An antibody Fv against a Rhizobium Lrp/AsnC ligand binding domain-containing protein

This site asks a binder to cover charged side chains while compensating for the water they lose. It lies on an Lrp/AsnC ligand binding domain-containing protein from an unclassified Rhizobium, where acidic residues on a helix and the following loop mingle with nonpolar groups and arginines.

Target sequence: MTTCVFVQLQCKPGKAYDVADRVYEREIASEIYSTSGEFDLLIKLYIPDRQDIGHFINNNILGIDGISRSLTTMTFKAF

Starting Fv: VH: EVQLQQSGAELVRPGASVKLSCTASGFDIKNSFIHWVKQRPEQGLEWIGRIFVFRGLTRYAPKFQDKATITADTSSNTAYLQLSSLTSEDTAVYYCTRYEPGYGWKFDYWGQGTTLTVSS VL: DIQMTQTTSSLSASLGDRVTISCRASQDIDYALNWYQQKPDGTVKLLIYYTDDLYSGVPSRFSGSGSGTDYSLTISNLEQEDIATYFCQQSYSTPRTFGGGTKLEIK

The predicted pose of the binder on its target:
Amino acid sequence: MTTCVFVQLQCKPGKAYDVADRVYEREIASEIYSTSGEFDLLIKLYIPDRQDIGHFINNNILGIDGISRSLTTMTFKAF
Amino acid sequence: EVQLQQSGAELVRPGASVKLSCTASGFDIKNSFIHWVKQRPEQGLEWIGRIFVFRGLTRYAPKFQDKATITADTSSNTAYLQLSSLTSEDTAVYYCTRYEPGYGWKFDYWGQGTTLTVSS
Amino acid sequence: DIQMTQTTSSLSASLGDRVTISCRASQDIDYALNWYQQKPDGTVKLLIYYTDDLYSGVPSRFSGSGSGTDYSLTISNLEQEDIATYFCQQSYSTPRTFGGGTKLEIK
């Protein structure tokens, strides 16, 4: 079973597309969007329930060069 | 329904090249990972490589880096595997498959396979 | 690369039997282990993903287990349609790698 999680990334100037490619190459993201506002990317993930969500995101996403900050939103129910 | 329809059997001579196709229906390959797998009877299943179609991001197993080229055409919803400098070792069944990262990191739909025979 | 090993290359059992197919990884793959069924006609289908999650439409007589380097597929109450070759596959890292397969025959 999995939990749907959204991660927003703020990227260093000029790095958003490179960061997006690095996330895709990890083969973990269901969807990635370029967004306006404070954050540059919105990532949709399905994380297996056995995984610690914080460790999963730290190990698979937050180590990518070019990220300034992140915001993780866990979900409880899809309508 | 999701389907991957592969091109028909190929009989080719050593030294030639061949391009195998994999056409998707029921989803848009633009936002998908399409993987290719080789199967010889004695060798089992070998991962060749994949493409993330939208960004054109390819990766190959080291064994296939000089043998295989994976491409896609979003207008025809089709992925391709090109094999060059064919030898008898390339005789196999080749599968395309969709990789699903959002639901457990799995190959959820497979093409029917294309038989390639390399024979003089 | 992570090597996947299925030491039993073929296996015979009777209808109604319970069988277990083993798969070993060359390193810890943290439950990222899938099972596929290849029918004699070449058709390949996903059975189980992430160690023990049953794929949609797969009969409940199929189950998976394991952790670390050691994983198993169990088929209870064997049916004629279960004649196939079964492959494990790791999704922990690239390249994705497969076991050598276990051919199941029903006597």

All structures and changes in binding described here come from computation, not experiment. Numbering is sequential along each chain.

Initially, heavy-chain R50 and light-chain R96 form salt bridges with target E27, in the loop. Heavy-chain R55 pairs with D21 on the target helix, and light-chain D52 with target R50. Aromatic side chains cover target Y24, I28 and P48.

Variant 1. Light-chain R96H replaces the CDR-L3 arginine paired with target E27. The result is a poorer predicted binder than the start. Histidine offers only a hydrogen bond to E27, and heavy-chain contacts with the target's E27 backbone and A29 disappear. Losing a positive charge beside the carboxylate probably contributes.

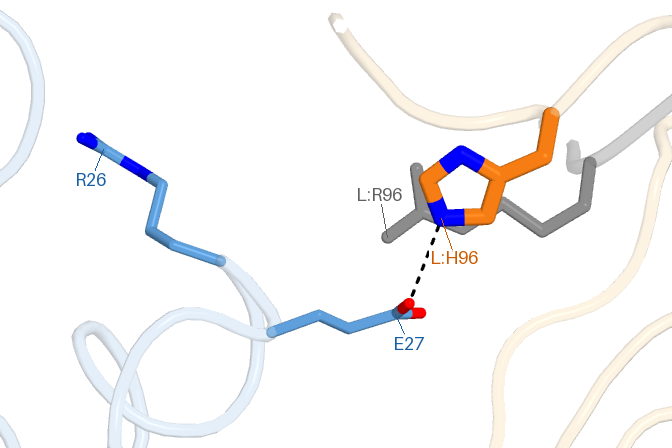
Light-chain R96H, with the old side chain gray, the new one orange, and target R26 and E27 blue. Only one of the repeated predictions is pictured each time, with dashes for its possible hydrogen bonds; a bond that most other predictions lack is treated as absent in the text.

Variant 2. Heavy-chain L57S changes a CDR-H2 leucine resting against target D21. This is a far poorer predicted binder, and it cannot be placed reliably on the target. Serine may be too small and polar to replace leucine's packing.

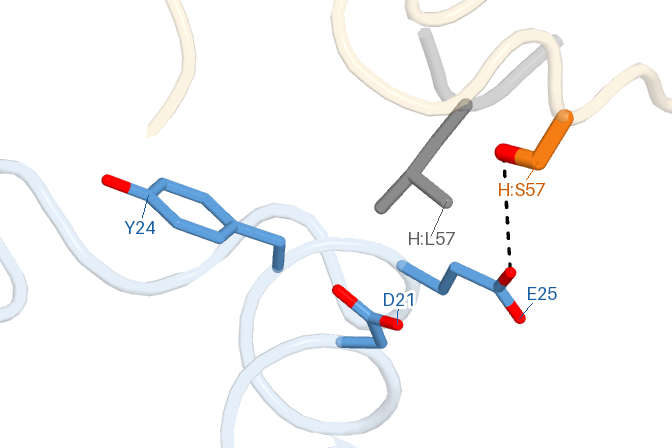
Heavy-chain L57S with target D21, Y24 and E25.

Variant 3. Heavy-chain Y99R alters a CDR-H3 tyrosine that lies against target E27 and hydrogen-bonds to its backbone. The variant is a poorer predicted binder. Arginine keeps both interactions but forms no salt bridge. Heavy-chain P101 loses target A29, and heavy-chain W105 trades target F56 for E27, suggesting an unfavorable shift of CDR-H3.

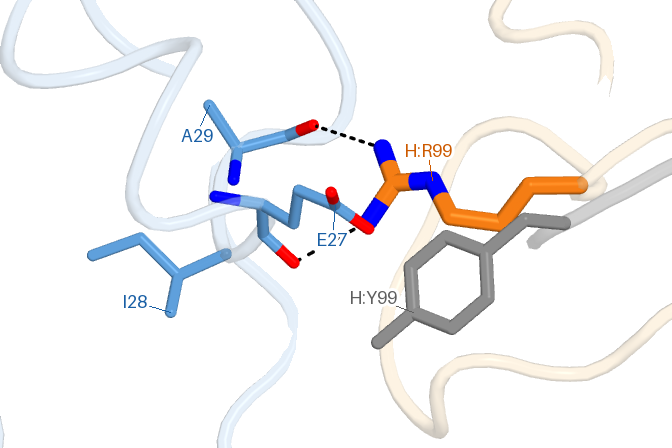
Heavy-chain Y99R with target E27, I28 and A29.

Variant 4. Heavy-chain L57I exchanges the leucine on target D21 for its isomer, giving a poorer predicted binder. Isoleucine touches target D21, Y24 and E25, so lost contact is no explanation. Branching nearer the backbone may fit less comfortably.

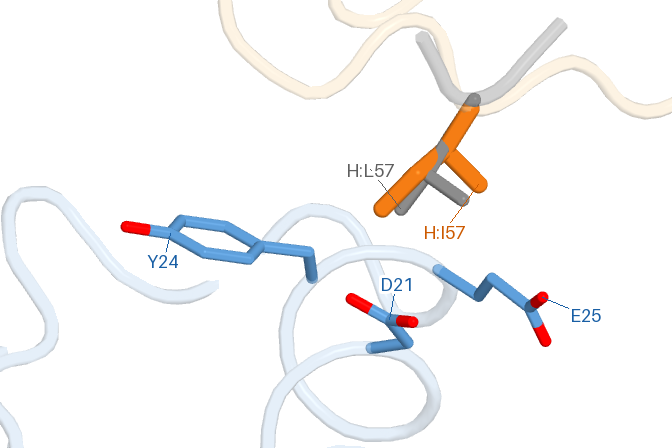
Heavy-chain L57I with target D21, Y24 and E25.

Variant 5. Heavy-chain L57Y puts an aromatic ring in place of that same leucine on target D21. It too is a poorer predicted binder. Tyrosine hydrogen-bonds to D21 and reaches target E25, but heavy-chain F33 loses target Y24. Together, these substitutions suggest that leucine's particular size and shape matter.

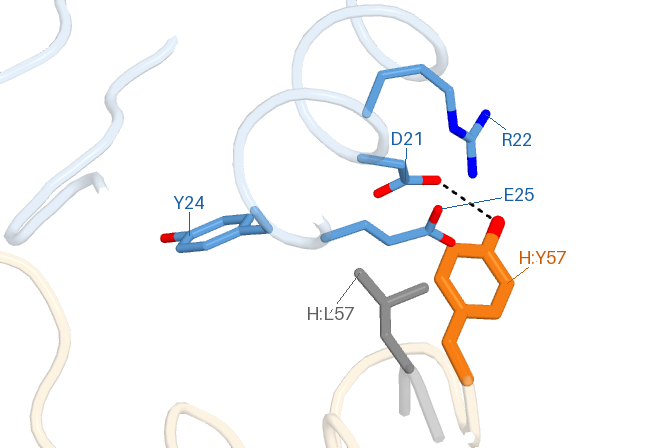
Heavy-chain L57Y with target D21, R22, Y24 and E25.

Variant 6. Heavy-chain R50S and light-chain R96H replace both arginines paired with target E27, while light-chain D52Y replaces the partner of target R50. This is a comparable predicted binder, and the start remains the running best. The serine scarcely reaches E27, the histidine hydrogen-bonds to it, and the tyrosine lies against target R50. Heavy-chain Y99 loses its hydrogen bond, but new ones may compensate: heavy-chain H35 to target E27, heavy-chain R59 to the target E25 backbone, and the light-chain D30 backbone to target Q51.

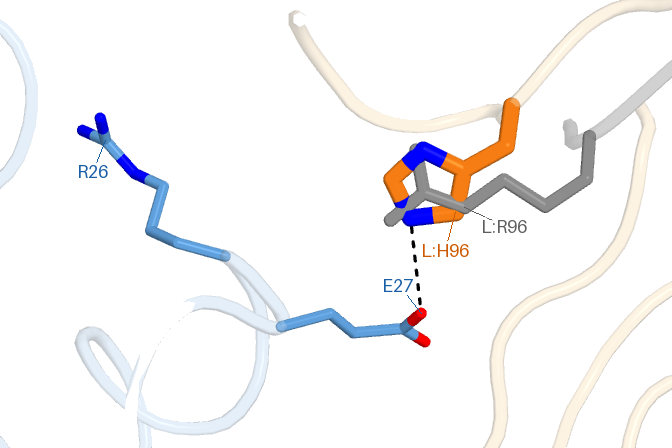
Light-chain R96H with target R26 and E27.

Variant 7. Heavy-chain F52V, L57N and W105I change the residues covering, respectively, target Y24, D21, and the patch of I28, P48 and F56. The combination is a much poorer predicted binder, with no dependable bound structure. Reduced nonpolar surface is a plausible cause, though no single mutation can be blamed.

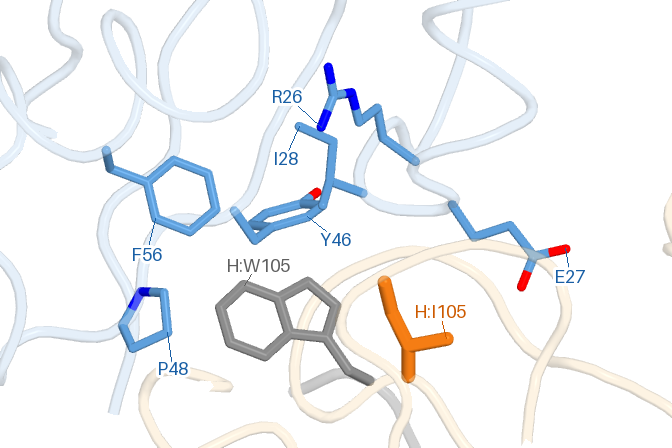
Heavy-chain W105I with target residues including I28, P48 and F56.

Variant 8. Heavy-chain P101L replaces a CDR-H3 proline touching target A29. The variant is a better predicted binder and becomes the running best. Leucine spans target E27, I28 and A29, while light-chain R96 takes over hydrogen bonding to the E27 backbone from heavy-chain Y99, which largely withdraws. A longer side chain and freer backbone may let CDR-H3 follow the target loop more closely.

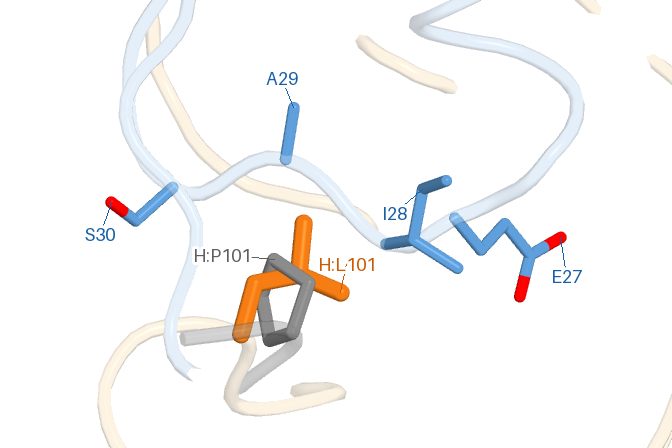
Heavy-chain P101L with target E27, I28, A29 and S30.

Variant 9. Heavy-chain Y99L and G104R accompany light-chain S91A. Beforehand, the tyrosine only grazes target E27, the glycine grazes target T2, and the serine has no lasting target contact. A better predicted binder results, and all three mutations are carried forward. Heavy-chain R104 lies along target E27 and I28, hydrogen-bonds to N60 and the R26 backbone, and pairs its own backbone with that of E27. The new leucine meets E27, while the alanine makes no steady contact. Heavy-chain L101 loses its previous contacts, but heavy-chain G102 gains a backbone hydrogen bond with target A29. Heavy-chain H35 also bonds to target E27, and light-chain D30 to target Q51. This polar network plausibly explains the gain, although no mutation is tested alone.

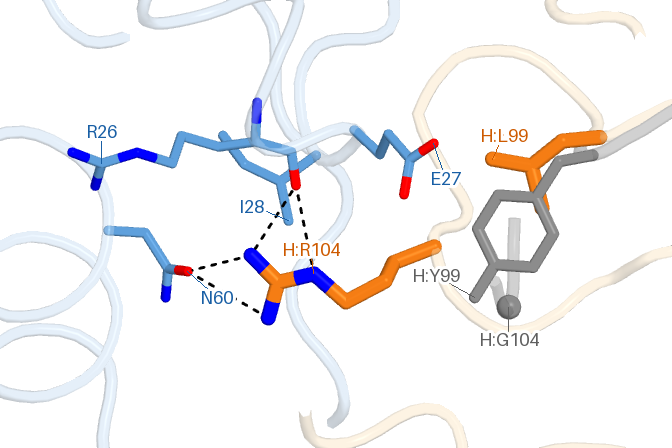
Heavy-chain G104R and Y99L with target R26, E27, I28 and N60, the old binder overlaid on the new pose.

Variant 10. Heavy-chain F52M replaces the CDR-H2 ring against target Y24. It is a similar predicted binder and is not retained. Methionine preserves the contact, suggesting that aromaticity is dispensable here.

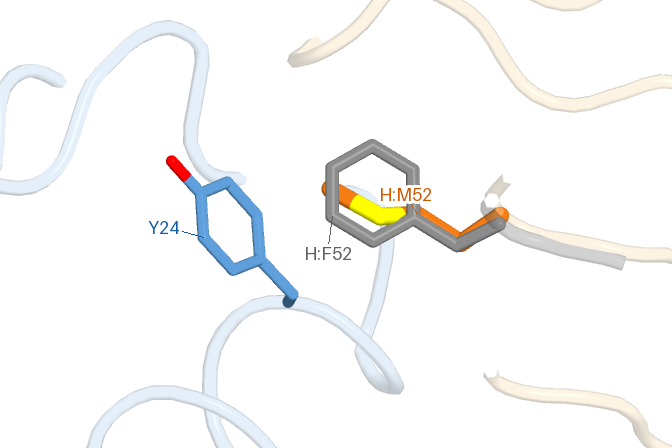
Heavy-chain F52M with target Y24.

Variant 11. Heavy-chain F33W enlarges a CDR-H1 ring that touches target E27. As a predicted binder it is neither better nor poorer, so the running best stands. Tryptophan also reaches target Y24 and E25, and heavy-chain R50 gains packing against E27. The cost of shielding acidic groups from water may cancel the extra contact.

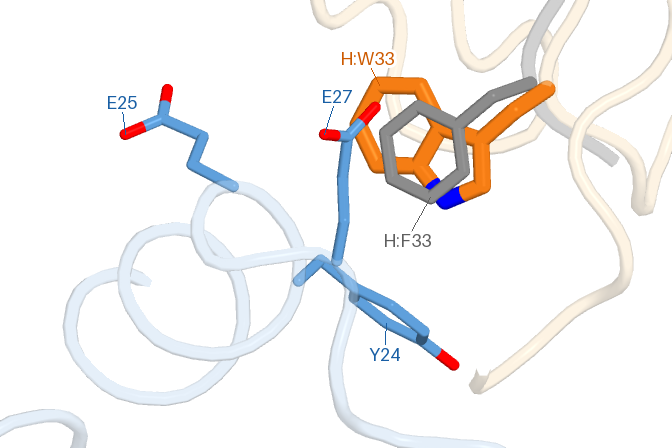
Heavy-chain F33W with target Y24, E25 and E27.

Variant 12. Light-chain Y31K replaces the CDR-L1 tyrosine lying against target R50. This is a far poorer predicted binder, whose position on the target is uncertain. Lysine probably both removes a flat packing surface and repels the arginine.

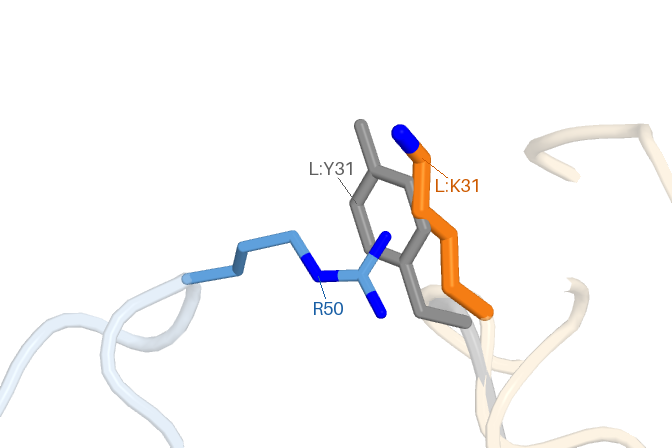
Light-chain Y31K with target R50.

Variant 13. Heavy-chain R50N and R55Y, with light-chain D52Q, neutralize the salt-bridge partners of target E27, D21 and R50, respectively. The first arginine also bonds to the target E25 backbone, and the second touches target Y24. The outcome is a much poorer predicted binder with no reliable pose. Lost charge pairing may be responsible, although variant 6 tolerates other replacements at two of these positions.

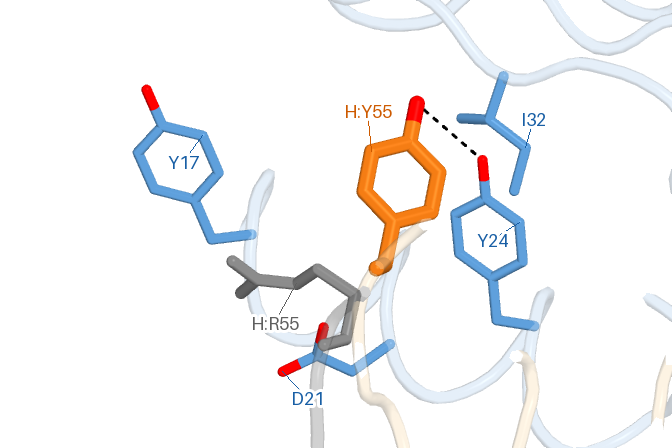
Heavy-chain R55Y with target Y17, D21, Y24 and I32.

Variant 14. Heavy-chain F33I, R50N and F52Y alter the ring on target E27, the arginine bonded to E27 and the E25 backbone, and the ring on Y24. Together they make a poorer predicted binder. Isoleucine and tyrosine keep their predecessors' contacts, but asparagine only hydrogen-bonds to E27. Heavy-chain R59 now touches target E25, and heavy-chain R104 loses its bond to target R26. Weaker polar anchoring is a possible cause.

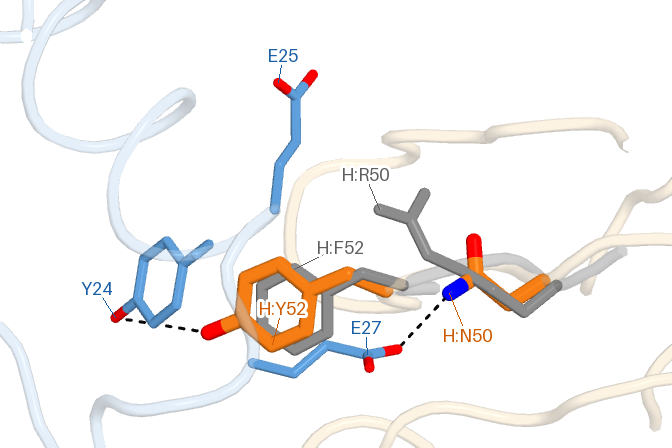
Heavy-chain F52Y and R50N with target Y24, E25 and E27.

Variant 15. Heavy-chain F52L substitutes an aliphatic side chain for the ring on target Y24. The variant is an about equal predicted binder and is set aside. Leucine still meets Y24, now joined by heavy-chain F54, so several nonpolar shapes apparently suffice.

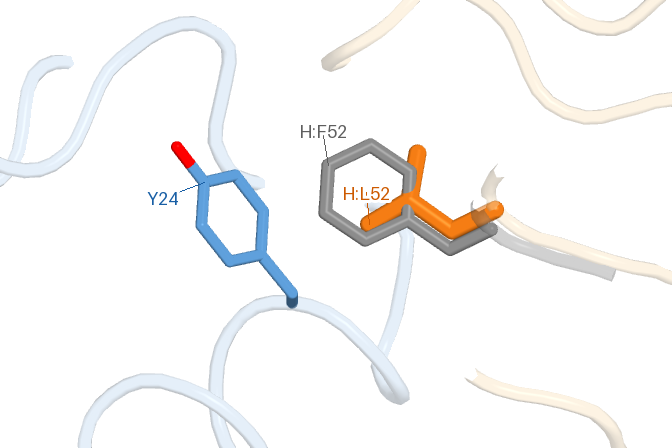
Heavy-chain F52L with target Y24.

Variant 16. Heavy-chain Y103K changes the CDR-H3 tyrosine against target Y46. This yields a comparable predicted binder, leaving the running best unchanged. Lysine only brushes target E27 and Y46, which suggests that the ring contact contributes little.

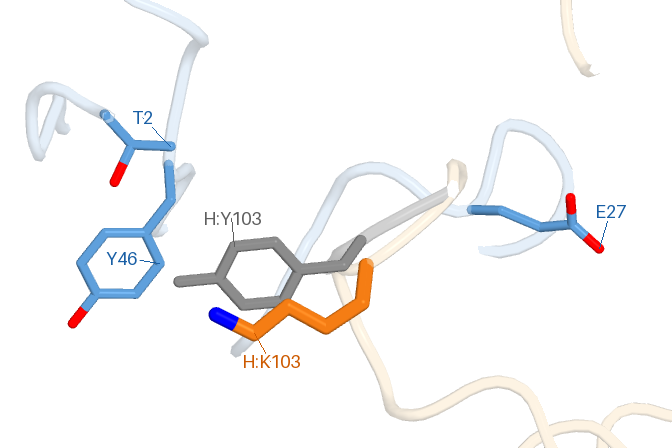
Heavy-chain Y103K with target T2, E27 and Y46.

Variant 17. Light-chain P95L replaces a CDR-L3 proline with no persistent target contact. It is a better predicted binder and is kept. Leucine makes no steady contact either, but neighboring light-chain T94 now rests against target R26 and E27. Heavy-chain H35 and R50 lose their hydrogen bonds to target E27 and the E25 backbone, respectively. The benefit is probably indirect, through a reshaped CDR-L3.

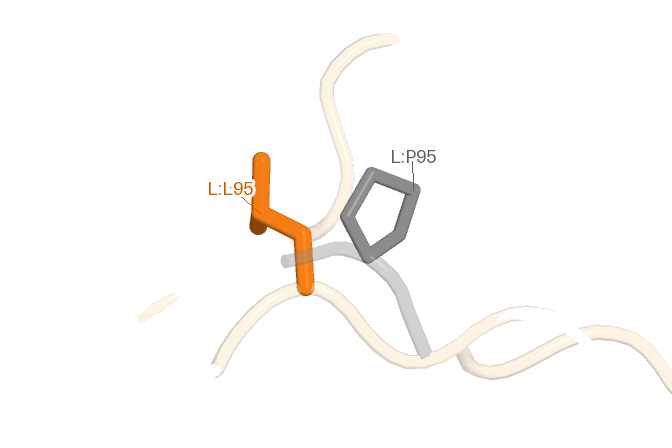
Close-up of light-chain P95L.

The best design overall carries heavy-chain Y99L, P101L and G104R with light-chain S91A and P95L. It is a far better predicted binder than the start, and its interface is confidently modelled.

Final Fv: VH: EVQLQQSGAELVRPGASVKLSCTASGFDIKNSFIHWVKQRPEQGLEWIGRIFVFRGLTRYAPKFQDKATITADTSSNTAYLQLSSLTSEDTAVYYCTRLELGYRWKFDYWGQGTTLTVSS VL: DIQMTQTTSSLSASLGDRVTISCRASQDIDYALNWYQQKPDGTVKLLIYYTDDLYSGVPSRFSGSGSGTDYSLTISNLEQEDIATYFCQQAYSTLRTFGGGTKLEIK

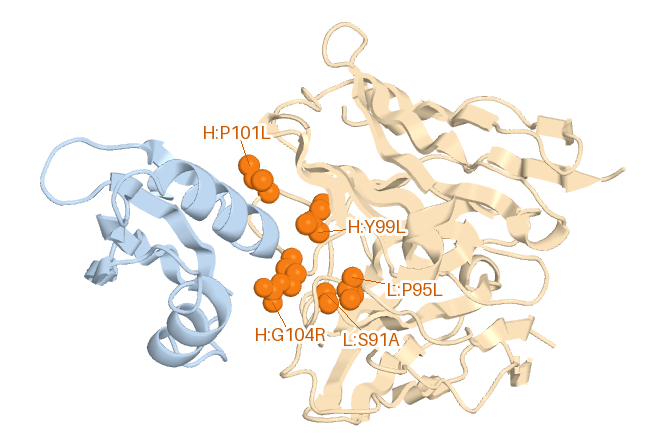
The final complex, with the target pale blue, the binder pale orange, and side chains that differ from the start as orange spheres.

The predictions favor a binder centered on target E27, with arginines at heavy-chain 50 and light-chain 96 pairing with its carboxylate. Along that target loop they favor heavy-chain L99, L101 and R104, with backbone hydrogen bonds to target E27 and A29. Leucine is preferred to proline at both heavy-chain 101 and light-chain 95. At the target helix, the favored design keeps heavy-chain R55 and L57 on D21 and a sizable nonpolar residue at heavy-chain 52 on Y24. Light-chain Y31 and D52 give target R50 a ring and a countercharge. Heavy-chain 33 and 103 allow some latitude. The predictions argue against replacing heavy-chain L57, placing lysine beside target R50 or arginine at heavy-chain 99, shrinking several nonpolar contacts together, and removing salt bridges without compensating hydrogen bonds.